Changing a minibinder against a DUF4864 protein

The target is a DUF4864 domain-containing protein from Hyphomicrobiales, possibly just one domain of it. The binder is a helical miniprotein of 93 residues.

Target sequence: MITPQLRRFCLSALLFVAVASPGFAAEGTINQQIDQLLGDHTKYQAVTTKLQQAVVAHDAASVAELVAYPIRVKVNGKEIMLKSARAFVKYYDAIMTPKTTKAIVDQEYDRLFVNYQGIMFGSGQVWISGICHDNACKNFEAKITSIQDDAE

Starting binder: MPRITKEDVARRLERFRDNEAILRFLREAMGMTLEEAEERFREEFGDEHLDDVMVILLFFIGASARGLSESQRRRQRADLDAFLAENGLPPPA

This is the structural model for those sequences.
């Protein structure tokens, strides 16, 4: 015998079935989303791959090559402005904390967060964004523009 | 799919210059998933303006199904506020 509350839940089950409609054109792959919001996904995918490989290898110089300078980073609780790859390598261990390196290494490419500003690793530890070479931004480089450990 | 540009988004937002309720909704939607925002929009406003709103939302909040931290939600709201100001649009109420 179905109780009065179970009868209400049967009606709710009908509503439950109606939820799966695909919405807007946002259902595409991560590459399609990047192409739609940012442009040429191959540039972003290449930087993602290089970043993850460099972090696993503890290759500070290779990470530094992926960064857009100047970049504001936090070193031992203090914000500093790094103007070069050489400066980035000098502070690498303080910038690339265990939490930040874990967010980089564990990030599945097809589960990146993407919006008009770039792609985001973890809960905000790293952003990769387009650096435009012309006024229309038809030509760009994908570079690391933000590194932070305070994502929660 | 054609690229969504800042100019296209600004043009769509201009349609809501005098629509305080939709501008407030856009700000409240920062940090939601696109699916959640679509459901909430339809619930409050129906289907009128849905296409414009969904393009604007995709631009700011993306299509990821994962949740965002409170700090990332605040960043998205600040990004929307800055974008509105840059384009001479009123701040959400």
């Amino acid at each position: 015998m179905i109780t009065p509350q179970l009868r209400r839940f049967c009606l709710s089950a009908l509503l439950f079935v109606a939820v799966a409609s695909p919405g807007f054109a946002a259902e595409g792959t991560i590459n399609q989303q990047i192409d739609q919001l940012l442009g040429d996904h191959t540039k972003y995918q290449a930087v993602t791959t290089k970043l993850q490989q460099a972090v696993v290898a503890h290759d500070a110089a290779s990470v530094a090559e992926l960064v857009a300078y100047p970049i504001r980073v936090k070193v031992n609780g203090k914000e500093i402005m790094l103007k070069s790859a050489r400066a980035f390598v000098k502070y690498y261990d303080a910038i690339m904390t265990p939490k930040t390196t874990k967010a980089i290494v564990d990030q599945e490419y097809d589960r990146l967060f993407v919006n008009y500003q770039g792609i985001m690793f973890g809960s905000g530890q790293v952003w990769i964004s387009g650096i435009c070479h012309d006024n229309a931004c038809k030509n760009f480089e994908a570079k690391i523009t933000s590194i932070q450990d305070d994502a929660e | 799919m054609p690229r969504i540009t800042k100019e296209d988004v600004a043009r769509r937002l201009e349609r809501f210059r005098d629509n305080e309720a939709i501008l407030r909704f856009l700000r409240e939607a920062m940090g939601m998933t696109l699916e959640e925002a679509e459901e909430r929009f339809r619930e409050e406003f129906g289907d009128e303006h849905l296409d414009d709103v969904m393009v604007i939302l995709l631009f700011f909040i993306g299509a990821s199904a994962r949740g965002l931290s409170e700090s990332q939600r605040r960043r998205q709201r600040a990004d929307l506020d800055a974008f509105l100001a840059e384009n001479g649009l009123p701040p959400p109420a």

The target's site includes a loop bearing F24, a helical stretch around Q36 and L37, and a region of strands and loops bearing F113, N115, Y116, Q117, M120 and W127. All structures and binding outcomes here are computed, and none has been measured. Each mutant is made from, and compared with, the best design so far, called the incumbent. Changes are always in the binder.

1. How do G to L at position 62 and A to Y at position 63 alter affinity for the target? Result: They probably lower it greatly. Both sit in a loop, where G62 grazes the target's V114 and N115 and A63 rests against its A26. The mutant has no reliable pose, perhaps because this loop lacks room for so much added bulk. The starting design remains the incumbent.

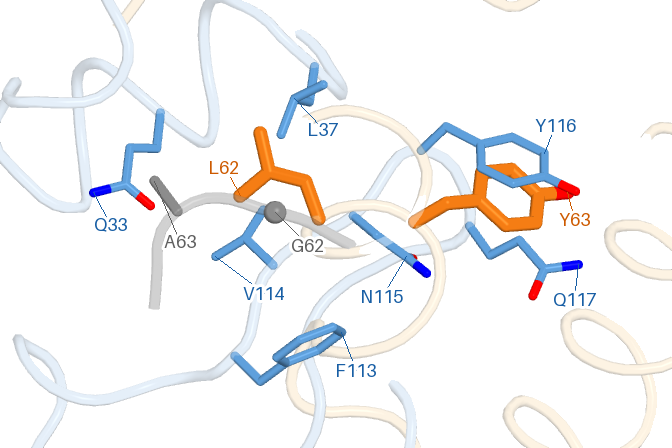
Changes G62L and A63Y laid onto the incumbent's pose near the target's V114 and N115, with old side chains gray, new ones orange and target residues blue. These views use one predicted model apiece and draw its polar contacts as dashes; the text goes by what most predictions agree on, which may be fewer bonds.

2. What happens to affinity when I to T at position 4 and L to F at position 68 are introduced? Result: Predicted affinity falls steeply. In the incumbent, loop residue I4 lies against the target's Q36 and shares a backbone hydrogen bond with it, while loop residue L68 meets the target's F113. Threonine offers less nonpolar surface and phenylalanine needs more space. Either might explain why no convincing complex emerges.

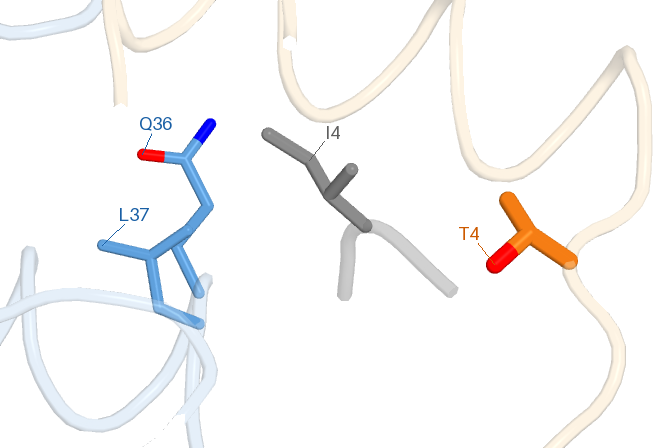
Change I4T laid onto the incumbent's pose beside the target's Q36 and L37.

3. Would I to S at position 4, with L to F at position 68, compromise the binder's hold? Result: Yes, it is predicted to weaken severely. Serine keeps even less of the side chain that lay against the target's Q36, and again the binder cannot be placed reliably. Because F68 appears in both this mutant and the previous one, the effects of the two positions cannot be separated.

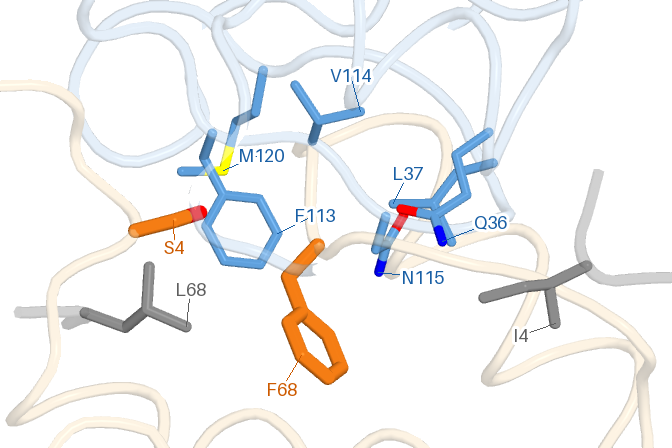
Changes I4S and L68F laid onto the incumbent's pose near the target's Q36 and F113.

4. Suppose we introduce S to D at position 64 and D to V at position 79: what happens to binding? Result: Predicted binding decreases sharply. In helix 5, V79 fits more closely against the target's Y116 and Q117 than D79 does, but loop residue D64 only brushes the target's F113, on which S64 rests. The binder's R75 also leaves the target's W127, and a new salt bridge from binder R74 to target E152 evidently does not compensate. A charge beside the F113 ring may be costly.

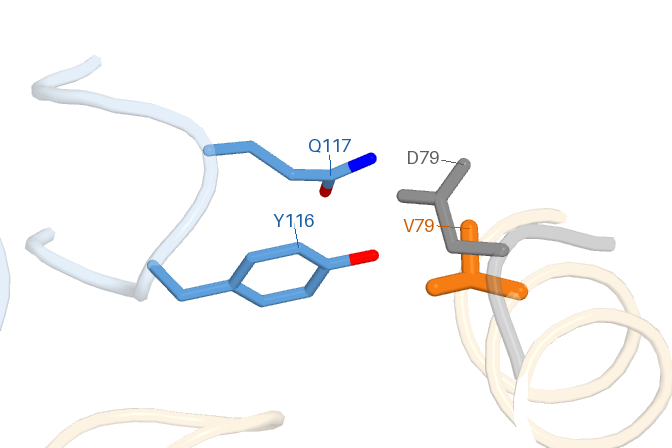
Change D79V beside the target's Y116 and Q117.

5. How do D to E at position 51 and I to P at position 61 affect affinity? Result: They probably lower it a great deal. Both lie in helix 4, with D51 just reaching the target's F24 and I61 just reaching its F113. No dependable pose is found. Proline cannot donate a backbone hydrogen bond and may distort the end of this helix.

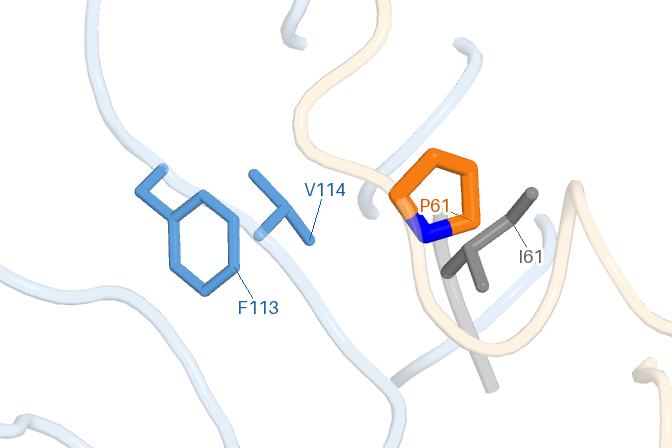
Change I61P near the target's F113 and V114.

6. What happens to affinity with M to F at position 1 and F to M at position 60? Result: Modelled affinity drops heavily. M1, at the binder's tip, lies on the target's A25 and Q36. F60, in helix 4, presses on the target's Y116 and hydrogen-bonds through its backbone to N115. The mutant's placement is uncertain; flexible methionine may be a poor substitute for a ring against Y116, though position 1 could also contribute.

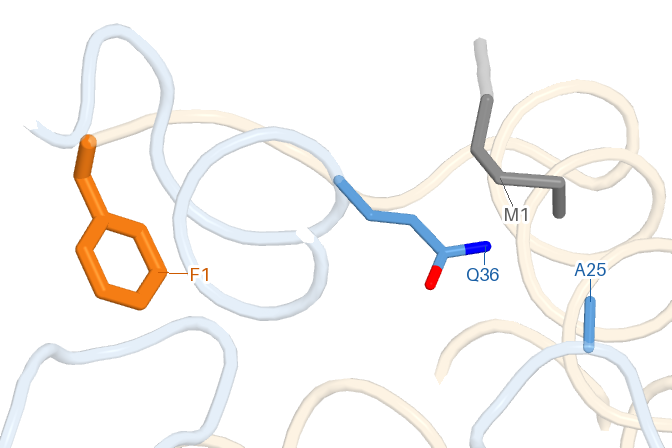
Change M1F laid onto the incumbent's pose beside the target's A25 and Q36.

7. Would F to M at position 59 and F to V at position 60 loosen the binder's hold? Result: Yes, probably by a wide margin. Both helix 4 rings contact the target's Y116, and F59 also pairs with it backbone to backbone. Without them, no credible complex is predicted. Their broad faces may help seat the backbone for hydrogen bonding.

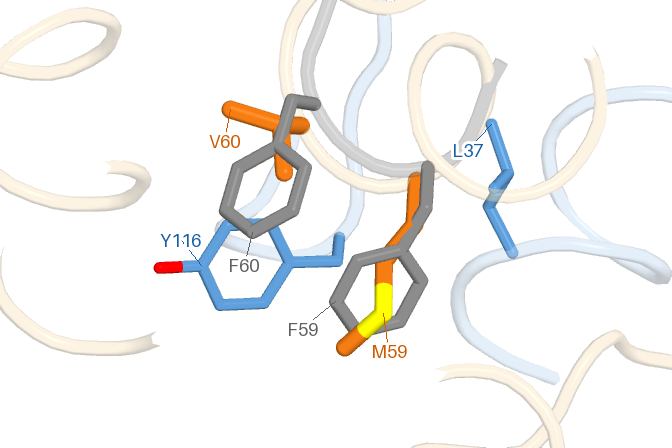
Changes F59M and F60V laid onto the incumbent's pose near the target's L37 and Y116.

8. Say we make M to S at position 1 and E to D at position 35: what happens to binding? Result: It is expected to decrease greatly. Serine removes most of the side chain that meets the target's A25 and Q36. E35, in helix 3, has no lasting target contact, although aspartate is less favorable in helices. Either effect could underlie the lack of a trustworthy pose.

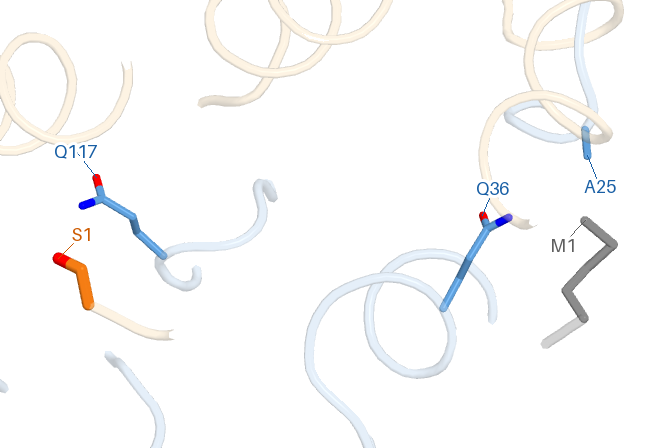
Change M1S laid onto the incumbent's pose near the target's A25 and Q36.

9. How do D to E at position 51 and A to R at position 85 alter affinity? Result: They probably raise it. The longer E51 settles against the target's F24, which D51 only skims, while position 85 in helix 5 stays clear of the target. The extra reach may help, but neither change is tested alone. E51 is evidently tolerated, which points to proline as the trouble in mutant 5. This mutant becomes the incumbent.

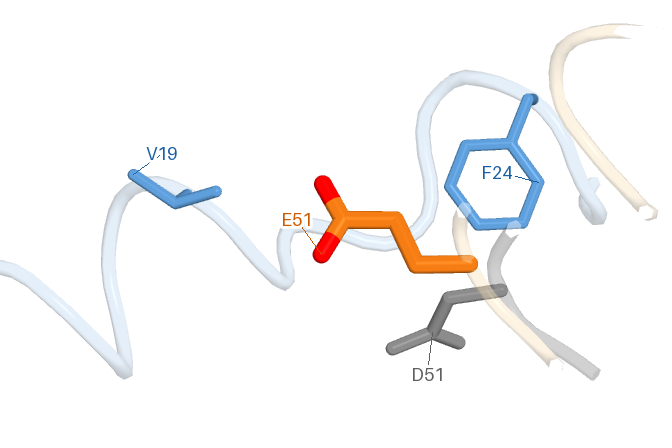
Change D51E near the target's V19 and F24.

10. What happens to affinity when I to G at position 61 and G to P at position 67 are introduced? Result: Predicted affinity falls. G61 touches the target's F113 lightly, as I61 does, and loop position 67 makes no stable contact either way. The binder even gains contacts, from M1 to the target's Q36 and from Q76 to its N115. Contacts do not explain the decline; altered backbone flexibility might.

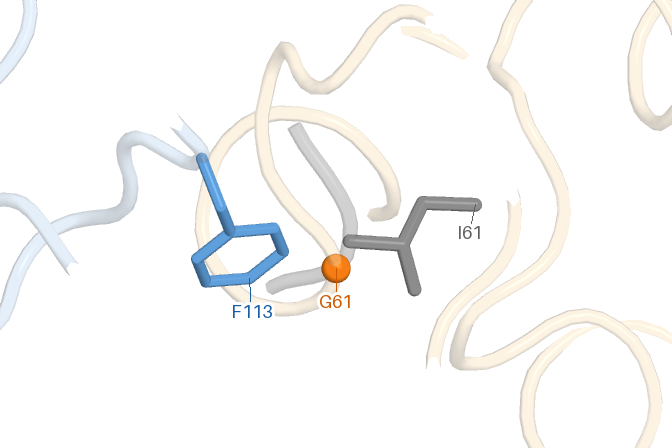
Change I61G beside the target's F113.

11. Would I to G at position 61, with Q to I at position 72, compromise the hold? Result: Yes, the modelled hold weakens. In helix 5, I72 lies against the target's M120 just as Q72 does, and G61 skims the target's F113 and N115. No lost contact accounts for this. Glycine, shared with the previous mutant, is a suspect because it tends to destabilize helices.

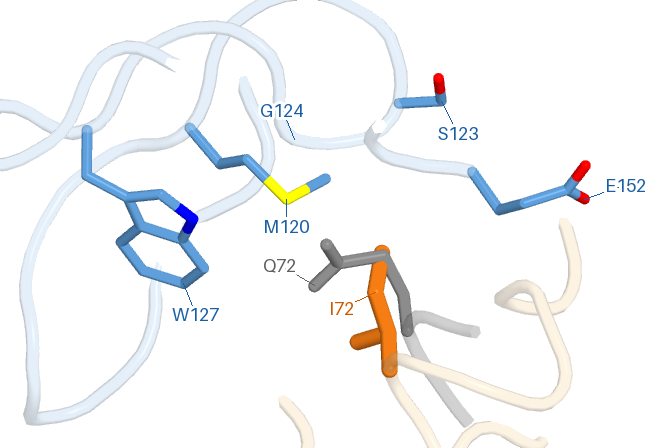
Change Q72I near the target's M120 and W127.

12. Suppose we introduce D to S at position 8 and R to K at position 75: what happens to binding? Result: Predicted binding decreases steeply. D8, in helix 1, has no regular target partner, whereas R75, in helix 5, lies against the target's W127. Lysine keeps the charge but lacks arginine's flat end group. With no reliable pose to inspect, the cause stays open.

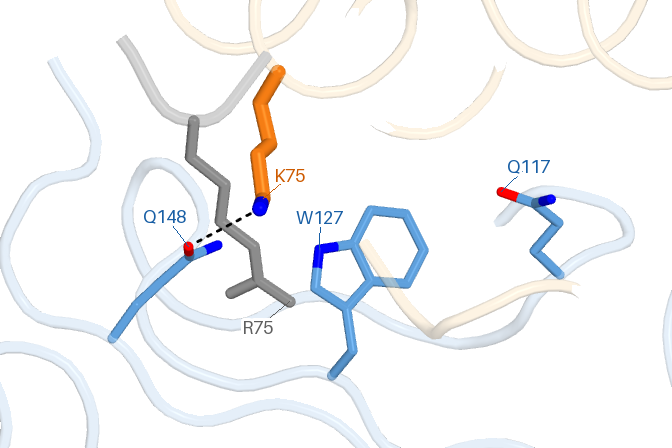
Change R75K near the target's Q117 and W127.

13. How do Q to L at position 76 and L to I at position 89 affect affinity? Result: They probably raise it. Like Q76, L76 in helix 5 lightly touches the target's F113 and N115, and loop position 89 stays off the interface. The binder's M1 gains contact with the target's Q36, while its D79 loses a hydrogen bond to Q117. These contacts offer no clear explanation, though leucine may suit the nearby F113 ring. Both changes join the incumbent.

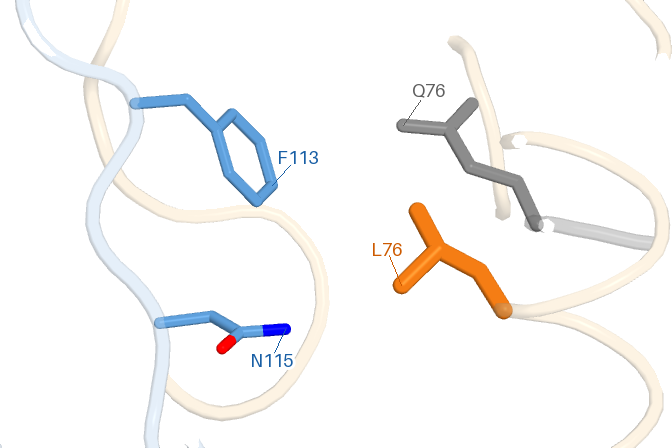
Change Q76L beside the target's F113 and N115.

14. What happens to affinity with E to D at position 38 and L to Y at position 76? Result: Computed affinity falls sharply. E38, in helix 3, makes no persistent target contact, and L76 sits at the edge of the target's F113 and N115. The mutant finds no convincing placement. Tyrosine may be too large here, or aspartate may unsettle helix 3.

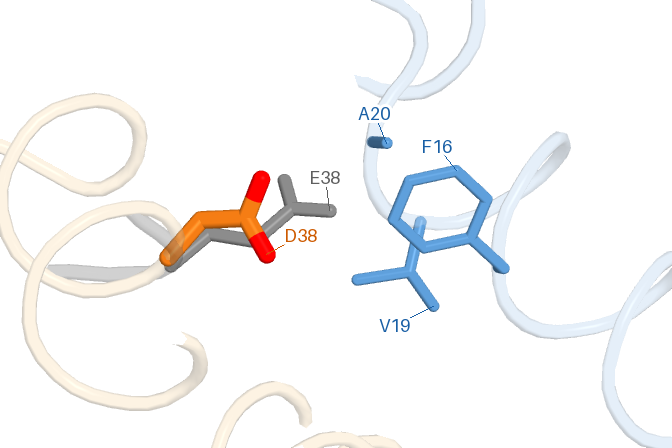
Change E38D laid onto the incumbent's pose near the target's F16, V19 and A20.

15. Would Q to I at position 72 and R to K at position 75 compromise the hold? Result: Unlikely; it is predicted to tighten. I72 offers a nonpolar partner to the target's M120, and K75 keeps the contact with W127 while adding a hydrogen bond to Q117. The binder's S71 gains a hydrogen bond to the backbone of target E152, although its R66 loses one to G122 and its S69 leaves E152. Each change fares poorly earlier, in mutant 11 or 12, so its partner or the surrounding sequence seems to matter. This pair is carried forward.

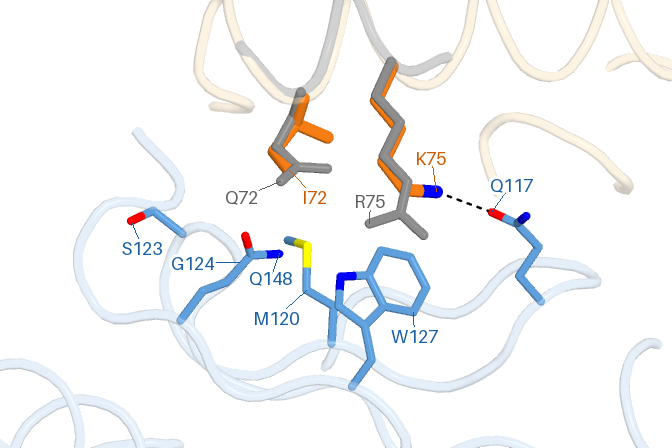
Changes Q72I and R75K near the target's Q117, M120 and W127.

16. Say we make D to S at position 8 and I to G at position 61: what happens to binding? Result: It is expected to decrease. S8 stays away from the target, and G61 still skims its F113. The binder's I4 gains contact with the target's L37, but its S71 loses the hydrogen bond to E152. Every mutant with G61 declines, suggesting that isoleucine supports the binder's local shape.

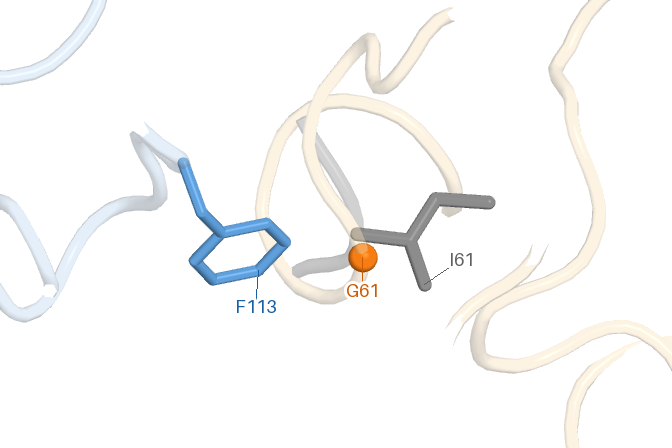
Change I61G next to the target's F113.

17. How do K to P at position 6 and A to Q at position 63 alter affinity? Result: They probably lower it greatly. K6, in helix 1, lies along the target's Y116, and A63 now rests on its Q33. No dependable complex is predicted. Proline removes lysine's long chain, while glutamine may crowd position 63, as tyrosine may in mutant 1.

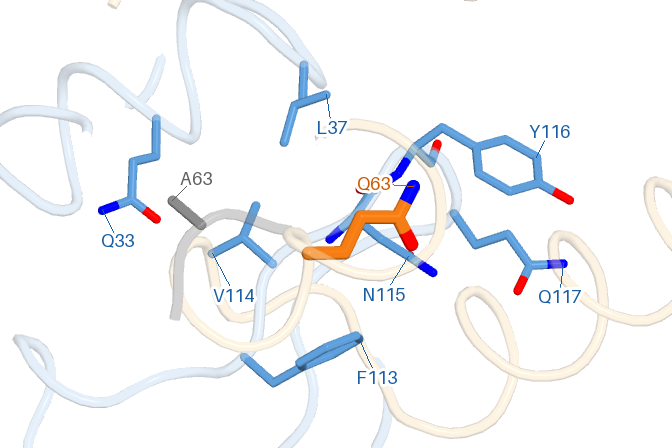
Change A63Q laid onto the incumbent's pose near the target's Q33, L37 and Y116.

18. What happens to affinity when R to V at position 3 and I to F at position 4 are introduced? Result: Predicted affinity falls. R3 lies against the target's L38 and hydrogen-bonds to its backbone, which valine's side chain cannot do. The pose shifts: V3 takes over the backbone bond that I4 makes with the target's Q36, and F4 keeps only side-chain contact there. The binder's P2 gains contact with the target's L37, but its S71 slips off E152. Losing the L38 anchor may be the cost.

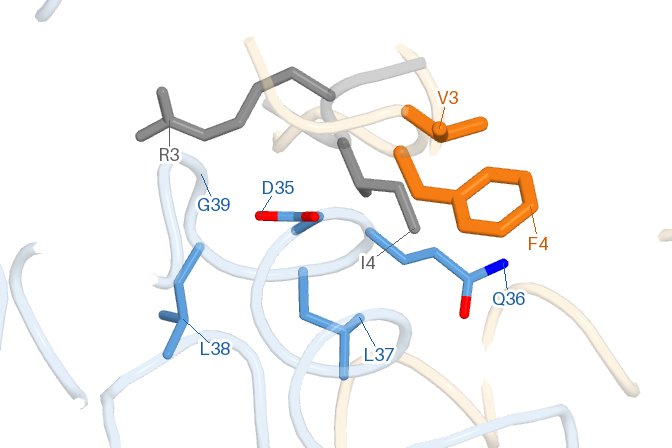
Changes R3V and I4F beside the target's Q36, L37 and L38.

The best design is mutant 15, predicted to bind far better than the start. It carries the changes D51E, Q72I, R75K, Q76L, A85R and L89I.

Final binder: MPRITKEDVARRLERFRDNEAILRFLREAMGMTLEEAEERFREEFGDEHLEDVMVILLFFIGASARGLSESIRRKLRADLDAFLRENGIPPPA

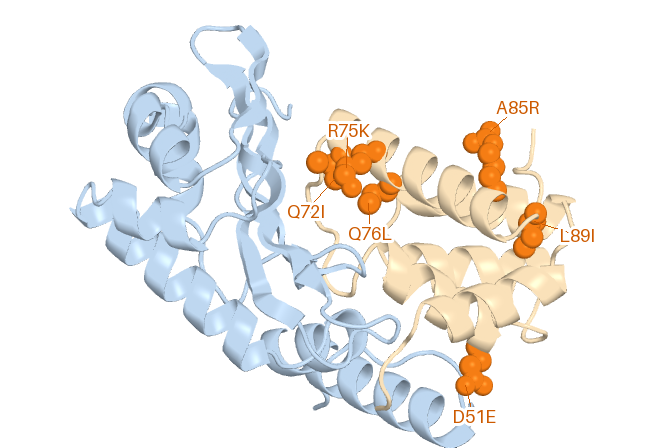
The final complex, with the target pale blue, the binder pale orange and side chains that differ from the start as orange spheres.

What does this target want? The predictions favor aromatic rings at binder positions 59 and 60 against the target's Y116, with K6 alongside and backbone hydrogen bonds to N115 and Y116. They favor R3 and I4 holding the target's L38 and Q36, and retain nonpolar M54 and V55 on its F24 and L68 on its F113. From helix 5, the favored combination puts nonpolar I72 on the target's M120, long, positive K75 across its W127 and Q117, and small, polar S71 at its E152.

The predictions disfavor glycine or proline at binder position 61, bulk at 62 and 63, aspartate at 64, aromatic rings at 68 and 76, and replacing M1. Since every mutant carries paired changes, these preferences for individual positions remain inferences.